# Nanobody variants against a gamma-butyrobetaine hydroxylase-like domain

The target was the gamma-butyrobetaine hydroxylase-like N-terminal domain-containing protein from Methylacidiphilum caldifontis.

Target sequence: MIFPRHVDIVGHYLAIQWNDQSESLILLEKLRKNCPCALCQGESTILTQKKAPSLSYSPQSMELKETRIVGSYGLQCFWADGHQTGIYPFSLLYELGKENS

Starting nanobody, numbered sequentially along the chain: QVQLQESGGGLVQAGGSLRLSCAASGTIRRLLEDGWYRQAPGKEREFVAAIYAGGTTDYADSVKGRFTISRDNAKNTVYLQMNSLKPEDTAVYYCAVIDFYFEEFREPTYWGQGTQVTVSS

All structures and effects on binding were computed predictions, not measurements.

## The CDR loops and the target's strands

Variant 1 combined Arg30Gly, Phe102Leu and Phe105Tyr and was predicted to be strongly deleterious. In the starting binder, Phe102 lay against target Ala15, Glu23 and Leu25, Phe105 against His6 and Asp8, and Arg30 grazed Glu23 and Leu25. The variant had no reliable placement, so its contacts were unknown.

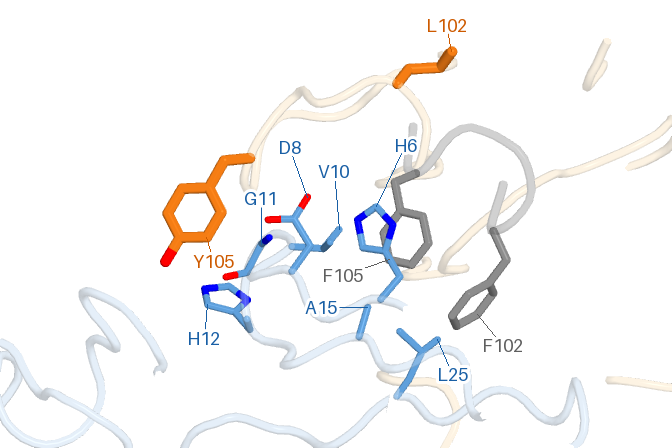
Phe105Tyr and Phe102Leu on the earlier pose near target His6, Asp8, Ala15 and Leu25, with old side chains gray, new ones orange and target residues blue. These views use one predicted model apiece and draw its polar contacts as dashes; some don't hold up in repeat predictions, and the text doesn't count them.

Tyr52Asn, Ala53Leu and Phe105His, in variant 2, were expected to reduce affinity greatly. Binder Tyr52 had rested on target His12, and Ala53 had formed a backbone hydrogen bond with Tyr13. No dependable complex emerged, possibly because aromatic packing was weakened in both CDR2 and CDR3.

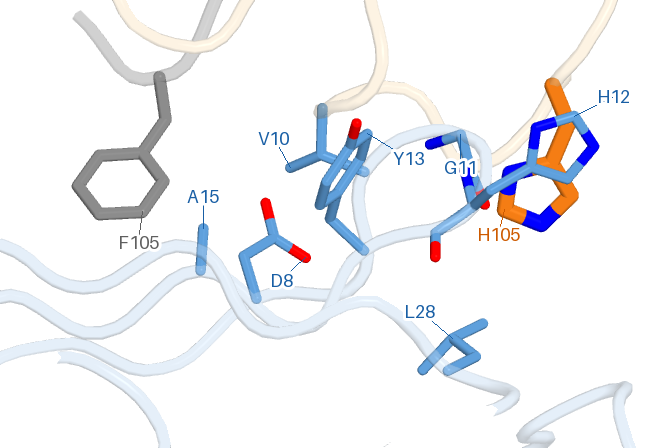
Phe105His overlaid on the earlier pose, near target Asp8 and Val10.

Variant 3 (Gly54Tyr, Phe102Leu, Glu107Val) was far inferior by the score and could not be positioned with confidence. Binder Gly54 had only brushed target Ser101, while Glu107 touched Val10. The recurrence of Phe102Leu cast suspicion on that edit without isolating it.

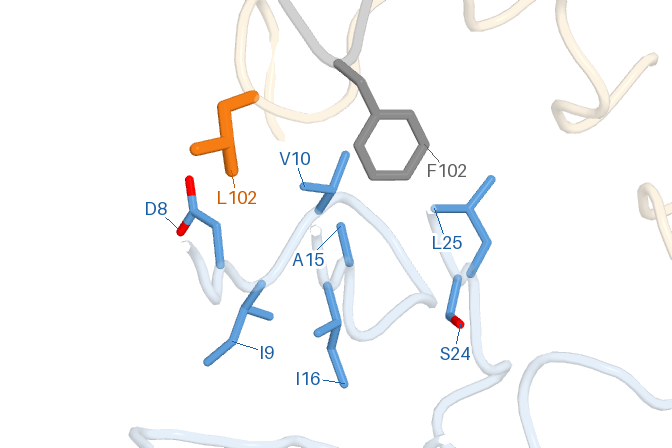
Phe102Leu on the earlier pose, beside target Ala15 and Leu25.

For variant 4, Leu32Phe with Phe100Leu, a large loss of affinity was predicted. Binder Leu32 had contacted target Tyr13 and Leu25, with a backbone hydrogen bond to Tyr13, and Phe100 had covered Val10, Ala15 and Leu25. Although both side chains stayed hydrophobic, no credible pose remained, suggesting that shape mattered here.

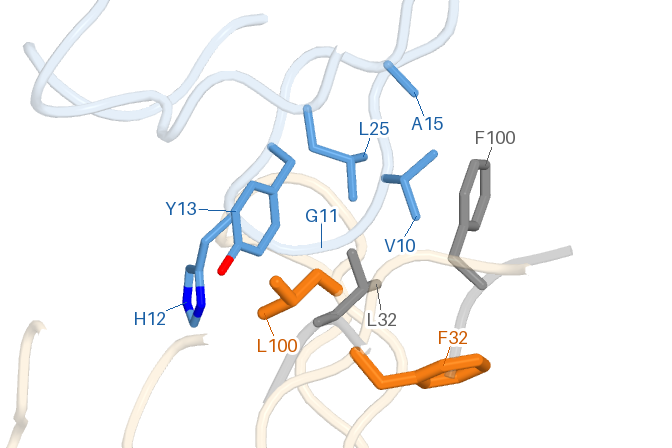
Phe100Leu and Leu32Phe on the earlier pose, near target Val10, Tyr13, Ala15 and Leu25.

## CDR3 near target Asp8 and Gln17

Variant 5 carried Gly54Gln, Phe105Arg and Glu107His and was predicted to be beneficial. Binder Arg105 formed a salt bridge with target Asp8, where phenylalanine had merely packed. Gln54 reached Leu27, and His107 retained the Val10 contact. Charge pairing plausibly helped, though the edits were not separated. This became the working design.

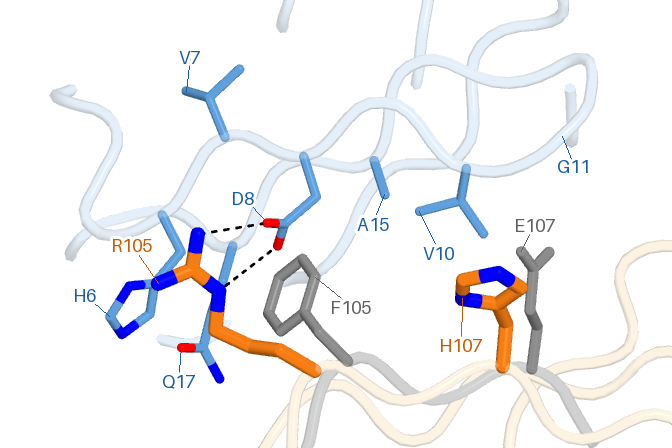
Phe105Arg and Glu107His with target His6, Asp8 and Val10.

Arg30Lys, Glu103Arg and Arg105Tyr made up variant 6, which was expected to reduce affinity sharply. In the working design, binder Arg30 paired with target Glu23, Glu103 hydrogen-bonded to Gln17, and Arg105 paired with Asp8. The variant's pose was unresolved, but tyrosine could not have supplied the charge opposite Asp8.

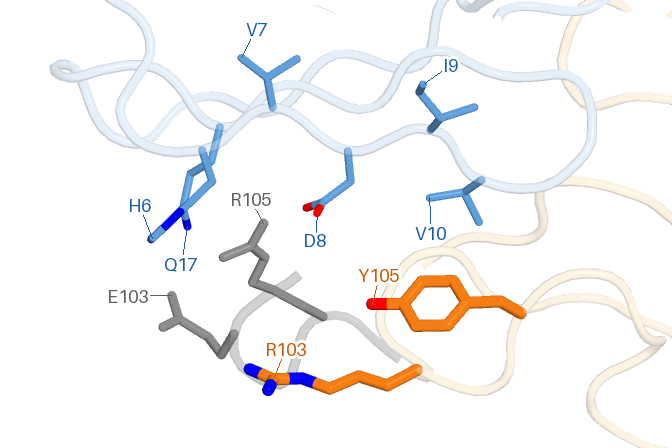
Arg105Tyr and Glu103Arg on the earlier pose, near target Asp8 and Gln17.

## Around target Tyr13, Glu23 and Leu25

Variant 7, comprising Ala53Arg, Ile98Ser and Tyr101Ser, was superior by the score and became the working design. Binder Arg53 kept the backbone hydrogen bond to target Tyr13 and added packing on Tyr13 and Leu25, as arginine's long aliphatic stem allows. Binder positions 98 and 101 made no persistent contact before or after, although indirect effects remained possible. The gain came despite Arg30 losing a hydrogen bond to the Glu23 backbone and Gln54 leaving Leu27.

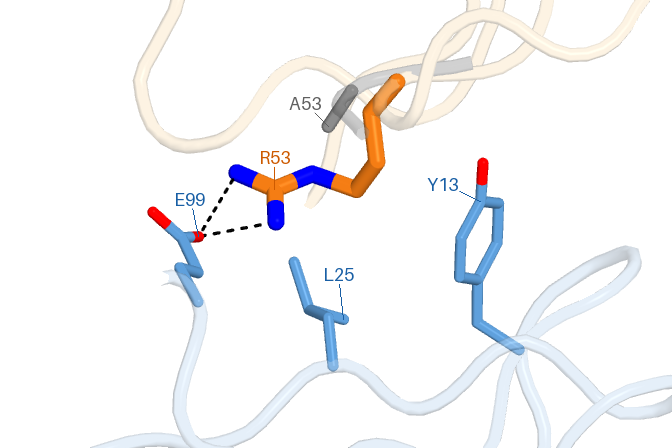
Ala53Arg with target Tyr13, Leu25 and Glu99.

In variant 8, Glu33Ser, Glu103Arg and Arg106Lys were predicted to be highly deleterious, leaving no trustworthy pose. Binder Glu33 had scarcely met target His12, Arg106 had no lasting contact, and Glu103 sat near the like-charged Glu23. Reversing that charge might have seemed favorable, so these contacts did not explain the result.

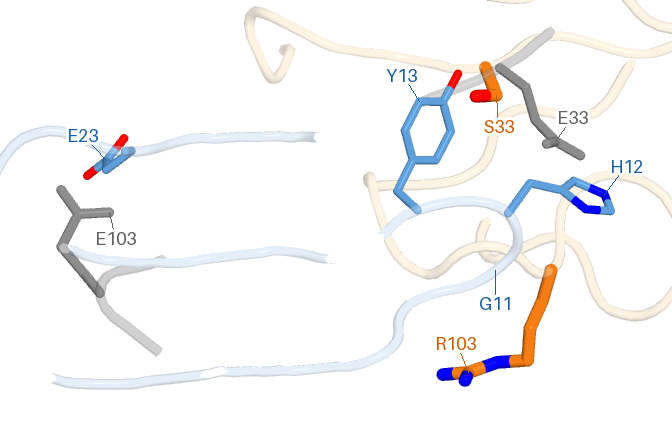
Glu33Ser and Glu103Arg on the earlier pose, near target His12 and Glu23.

Variant 9 (Arg30Asn, Arg53Pro, His107Val) was inferior by the score. Binder Asn30 still touched target Leu25 but replaced the Glu23 salt bridge with a hydrogen bond. Pro53, lacking an amide hydrogen, lost the backbone bond to Tyr13 and most of the packing there. Val107 hardly reached Val10, and Phe102 slipped off Leu25.

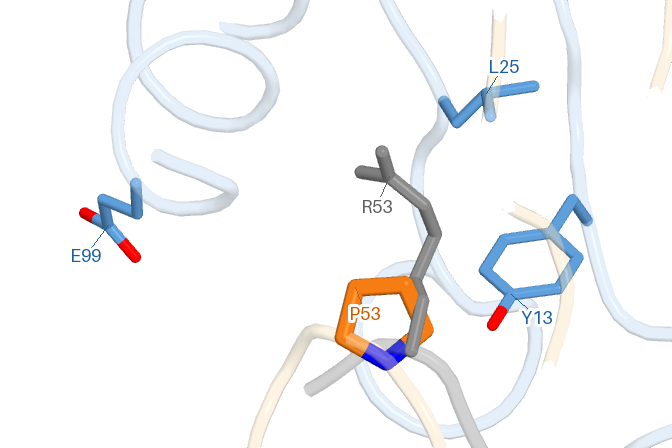
Arg53Pro with target Tyr13, Leu25 and Glu99.

Tyr52Thr, Arg53Asn and Phe100Lys, together in variant 10, were expected to reduce affinity severely. Binder Tyr52 had spanned target His12, Tyr13 and Leu27, next to Arg53 on Tyr13 and Leu25. No convincing pose was found. Shorter side chains may have uncovered this patch, and lysine's charge probably suited Val10 and Ala15 poorly.

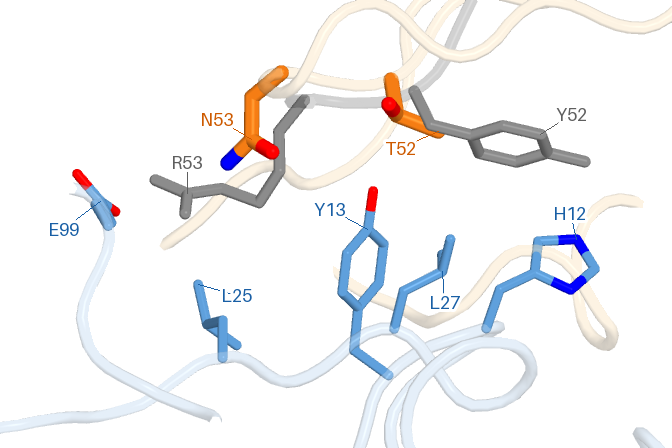
Arg53Asn and Tyr52Thr on the earlier pose, near target His12, Tyr13, Leu25 and Leu27.

Variant 11 introduced Arg30Lys, Phe100Ile and His107Phe and proved far inferior by the score, with an uncertain placement. Binder Arg30 had paired with target Glu23, while Phe100 and His107 shared Val10. Preserving positive charge at 30 and hydrophobicity at 100 was insufficient in this combination.

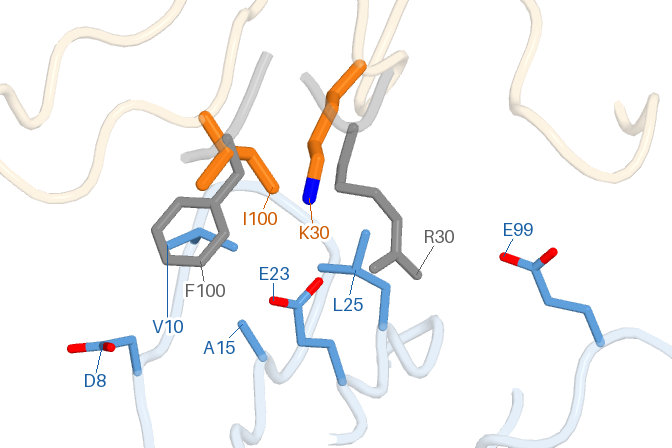
Phe100Ile and Arg30Lys on the earlier pose, near target Val10, Ala15 and Glu23.

## Target Leu27, Glu99 and the neighboring strands

Thr56Val and Pro108Thr, in variant 12, were expected to enhance affinity greatly, and both entered the working design. Binder Thr56 had only skimmed target Leu27, whereas valine, with a methyl replacing the hydroxyl, packed against it. Gln54 gained contact with Glu99 and a hydrogen bond to the backbone of target Asn100. Binder position 108 stayed without steady contact, but it may have contributed through CDR3 conformation.

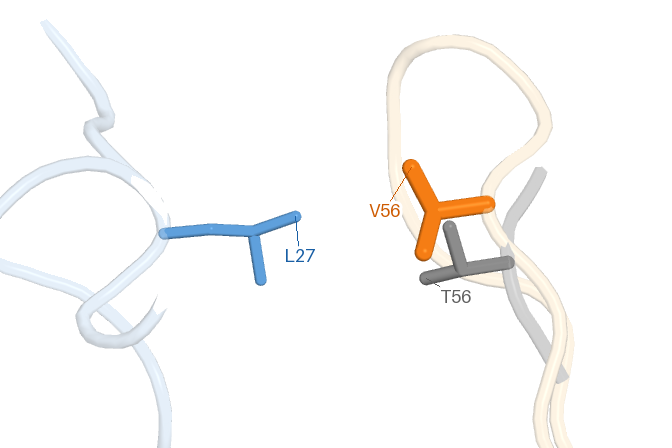
Thr56Val beside target Leu27.

Variant 13 joined Leu32Ile, Gln54Ser and Phe102Leu and was predicted to be markedly deleterious. Binder Phe102 had by then covered target Ala15, Ile16, Gln17, Glu23 and Leu25. No firm pose resulted. Leucine may have been too small for that surface, serine too short to reach Asn100, or isoleucine wrongly branched for Tyr13.

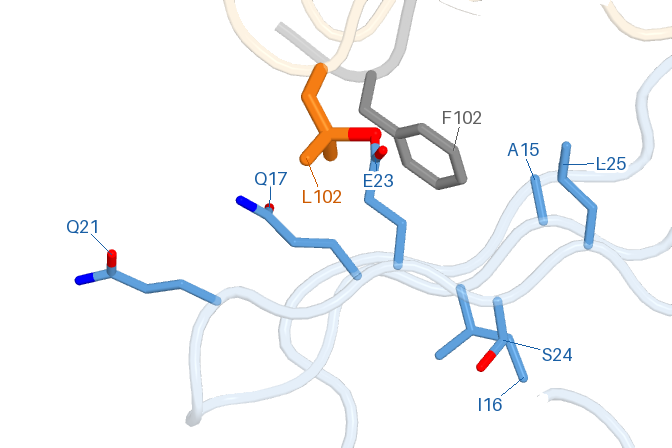
Phe102Leu with target Ala15, Ile16, Gln17, Glu23 and Leu25.

A steep drop in affinity was expected for variant 14 (Leu32Ile, Arg53Ala, Arg105Leu), whose placement was unreliable. In the working design, binder Arg53 formed a salt bridge with target Glu99, and Arg105 engaged both Asp8 and His6. Removing both positive charges was a plausible cause, although Leu32Ile confounded that reading.

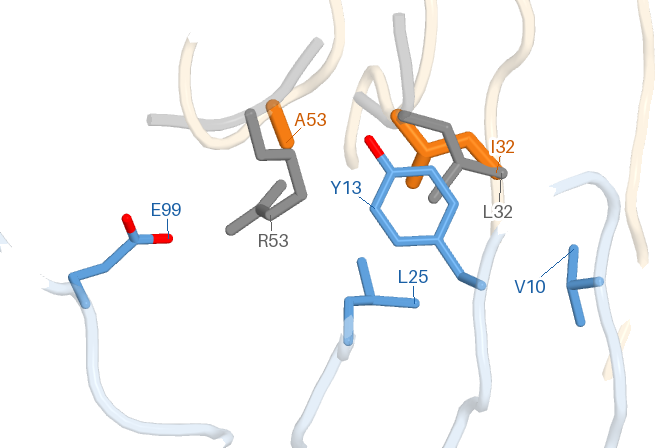
Leu32Ile and Arg53Ala with target Tyr13, Leu25 and Glu99.

Variant 15, with Leu32Ile, Arg53Ile and Phe100Val, was much inferior by the score and gave no well-defined complex. The original binder residues had covered target Val10, Tyr13, Ala15 and Leu25. Their compact, beta-branched replacements may have fitted this surface poorly, and none could pair with Glu99.

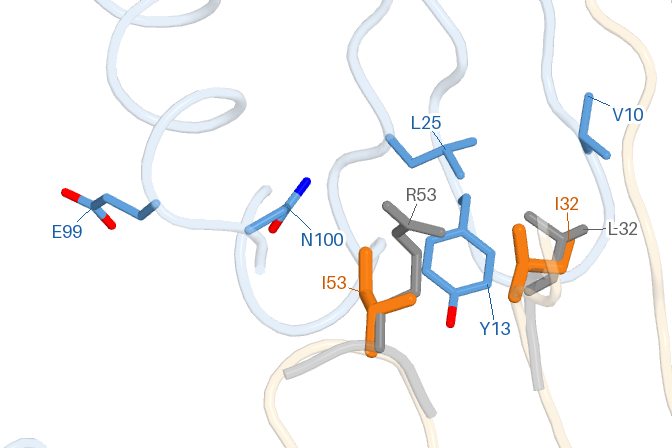
Arg53Ile and Leu32Ile with target Tyr13, Leu25 and Glu99.

Gln54Tyr and Phe102Tyr were predicted to be strongly deleterious in variant 16. Binder Tyr54 exchanged the hydrogen bond to target Asn100 for bonds to the Leu25 and Leu96 backbones, and packed on target Lys30 and Glu99. Tyr102 bonded to the Ser24 backbone but lost Gln17 and Leu25, while binder Glu103 approached the like-charged Glu23. The new hydrogen bonds apparently did not offset the lost packing and added repulsion.

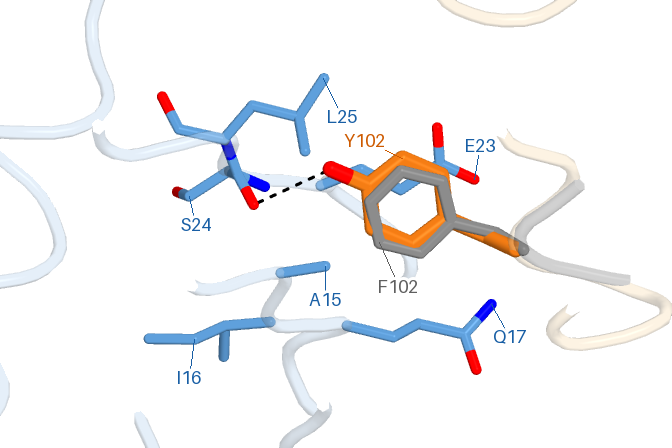
Phe102Tyr with target Ala15, Glu23, Ser24 and Leu25.

Variant 17 (Leu32Met, Gln54Tyr, Phe100Gly) was expected to reduce affinity drastically, and its pose was indeterminate. Glycine removed the binder ring that had covered target Val10 and Ala15, while the other edits replaced residues contacting Tyr13, Leu25 and Asn100. Any of these changes could have been responsible.

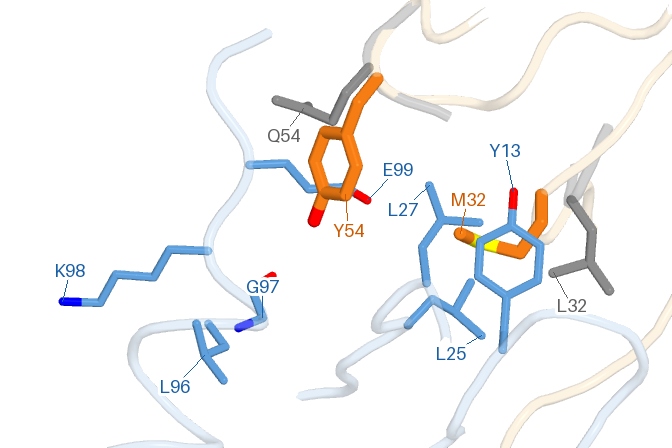
Gln54Tyr and Leu32Met on the earlier pose, near target Tyr13, Leu25 and Glu99.

Leu32Val, Tyr52His and Arg53Tyr left variant 18 far inferior by the score. Binder Val32 and Tyr53 both lacked their predecessors' backbone hydrogen bonds to target Tyr13. Val32 also lost Leu25, and His52 lost His12 and Leu27. The Glu99 salt bridge and Gln54's bond to Asn100 disappeared. New hydrogen bonds from His52 to Tyr13 and Tyr53 to the Leu25 backbone, and Phe100 packing on Asp8, seemingly could not compensate.

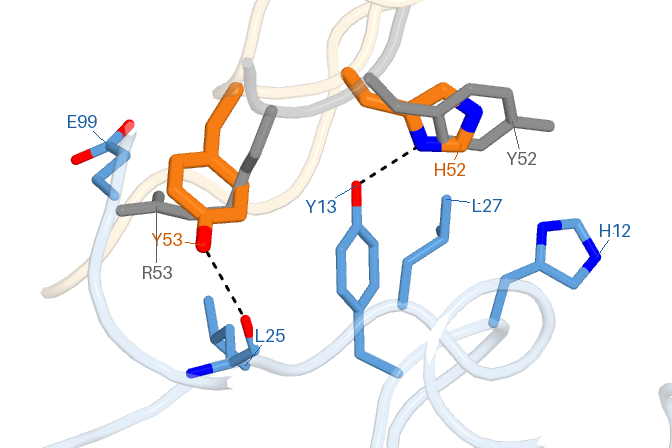
Arg53Tyr and Tyr52His with target His12, Tyr13, Leu25, Leu27 and Glu99.

## What the target wants from a binder

Variant 12 was the best overall, far superior to the start by the score and with a confidently predicted interface. It carried Ala53Arg, Gly54Gln, Thr56Val, Ile98Ser, Tyr101Ser, Phe105Arg, Glu107His and Pro108Thr.

Final sequence: QVQLQESGGGLVQAGGSLRLSCAASGTIRRLLEDGWYRQAPGKEREFVAAIYRQGVTDYADSVKGRFTISRDNAKNTVYLQMNSLKPEDTAVYYCAVSDFSFEERRHTTYWGQGTQVTVSS

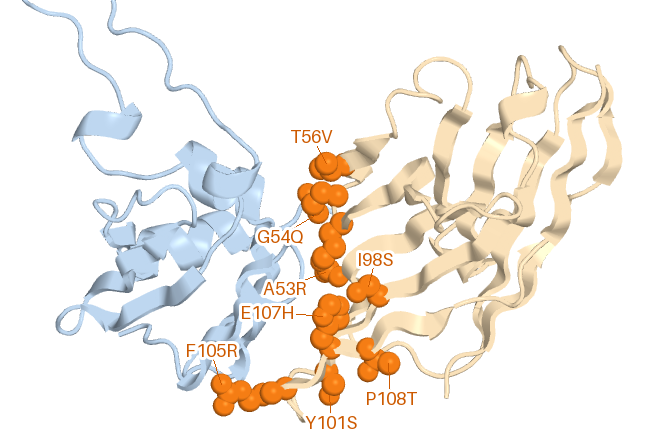
The whole final complex, with the target pale blue, the binder pale orange and side chains differing from the start as orange spheres.

The predictions favored a hydrophobic center with polar contacts around it, although no edit was tested alone. At the center, they favored binder Phe100 and Phe102 over target Val10, Ala15 and Leu25, Leu32 against Tyr13 and Leu25, Tyr52 across His12, Tyr13 and Leu27, and a small nonpolar Val56 on Leu27. Backbone hydrogen bonds from binder positions 32 and 53 engaged Tyr13. Around this center, they favored binder arginines at 30, 53 and 105, facing target Glu23, Glu99 and Asp8 respectively, with Gln54 reaching the Asn100 backbone and His107 touching Val10.

The predictions argued against shrinking the central aromatic residues, reshaping Leu32, placing proline at 53 or tyrosine at 54 or 102, and replacing the interface arginines. Even chemically conservative edits fared poorly at the central positions in the combinations tried.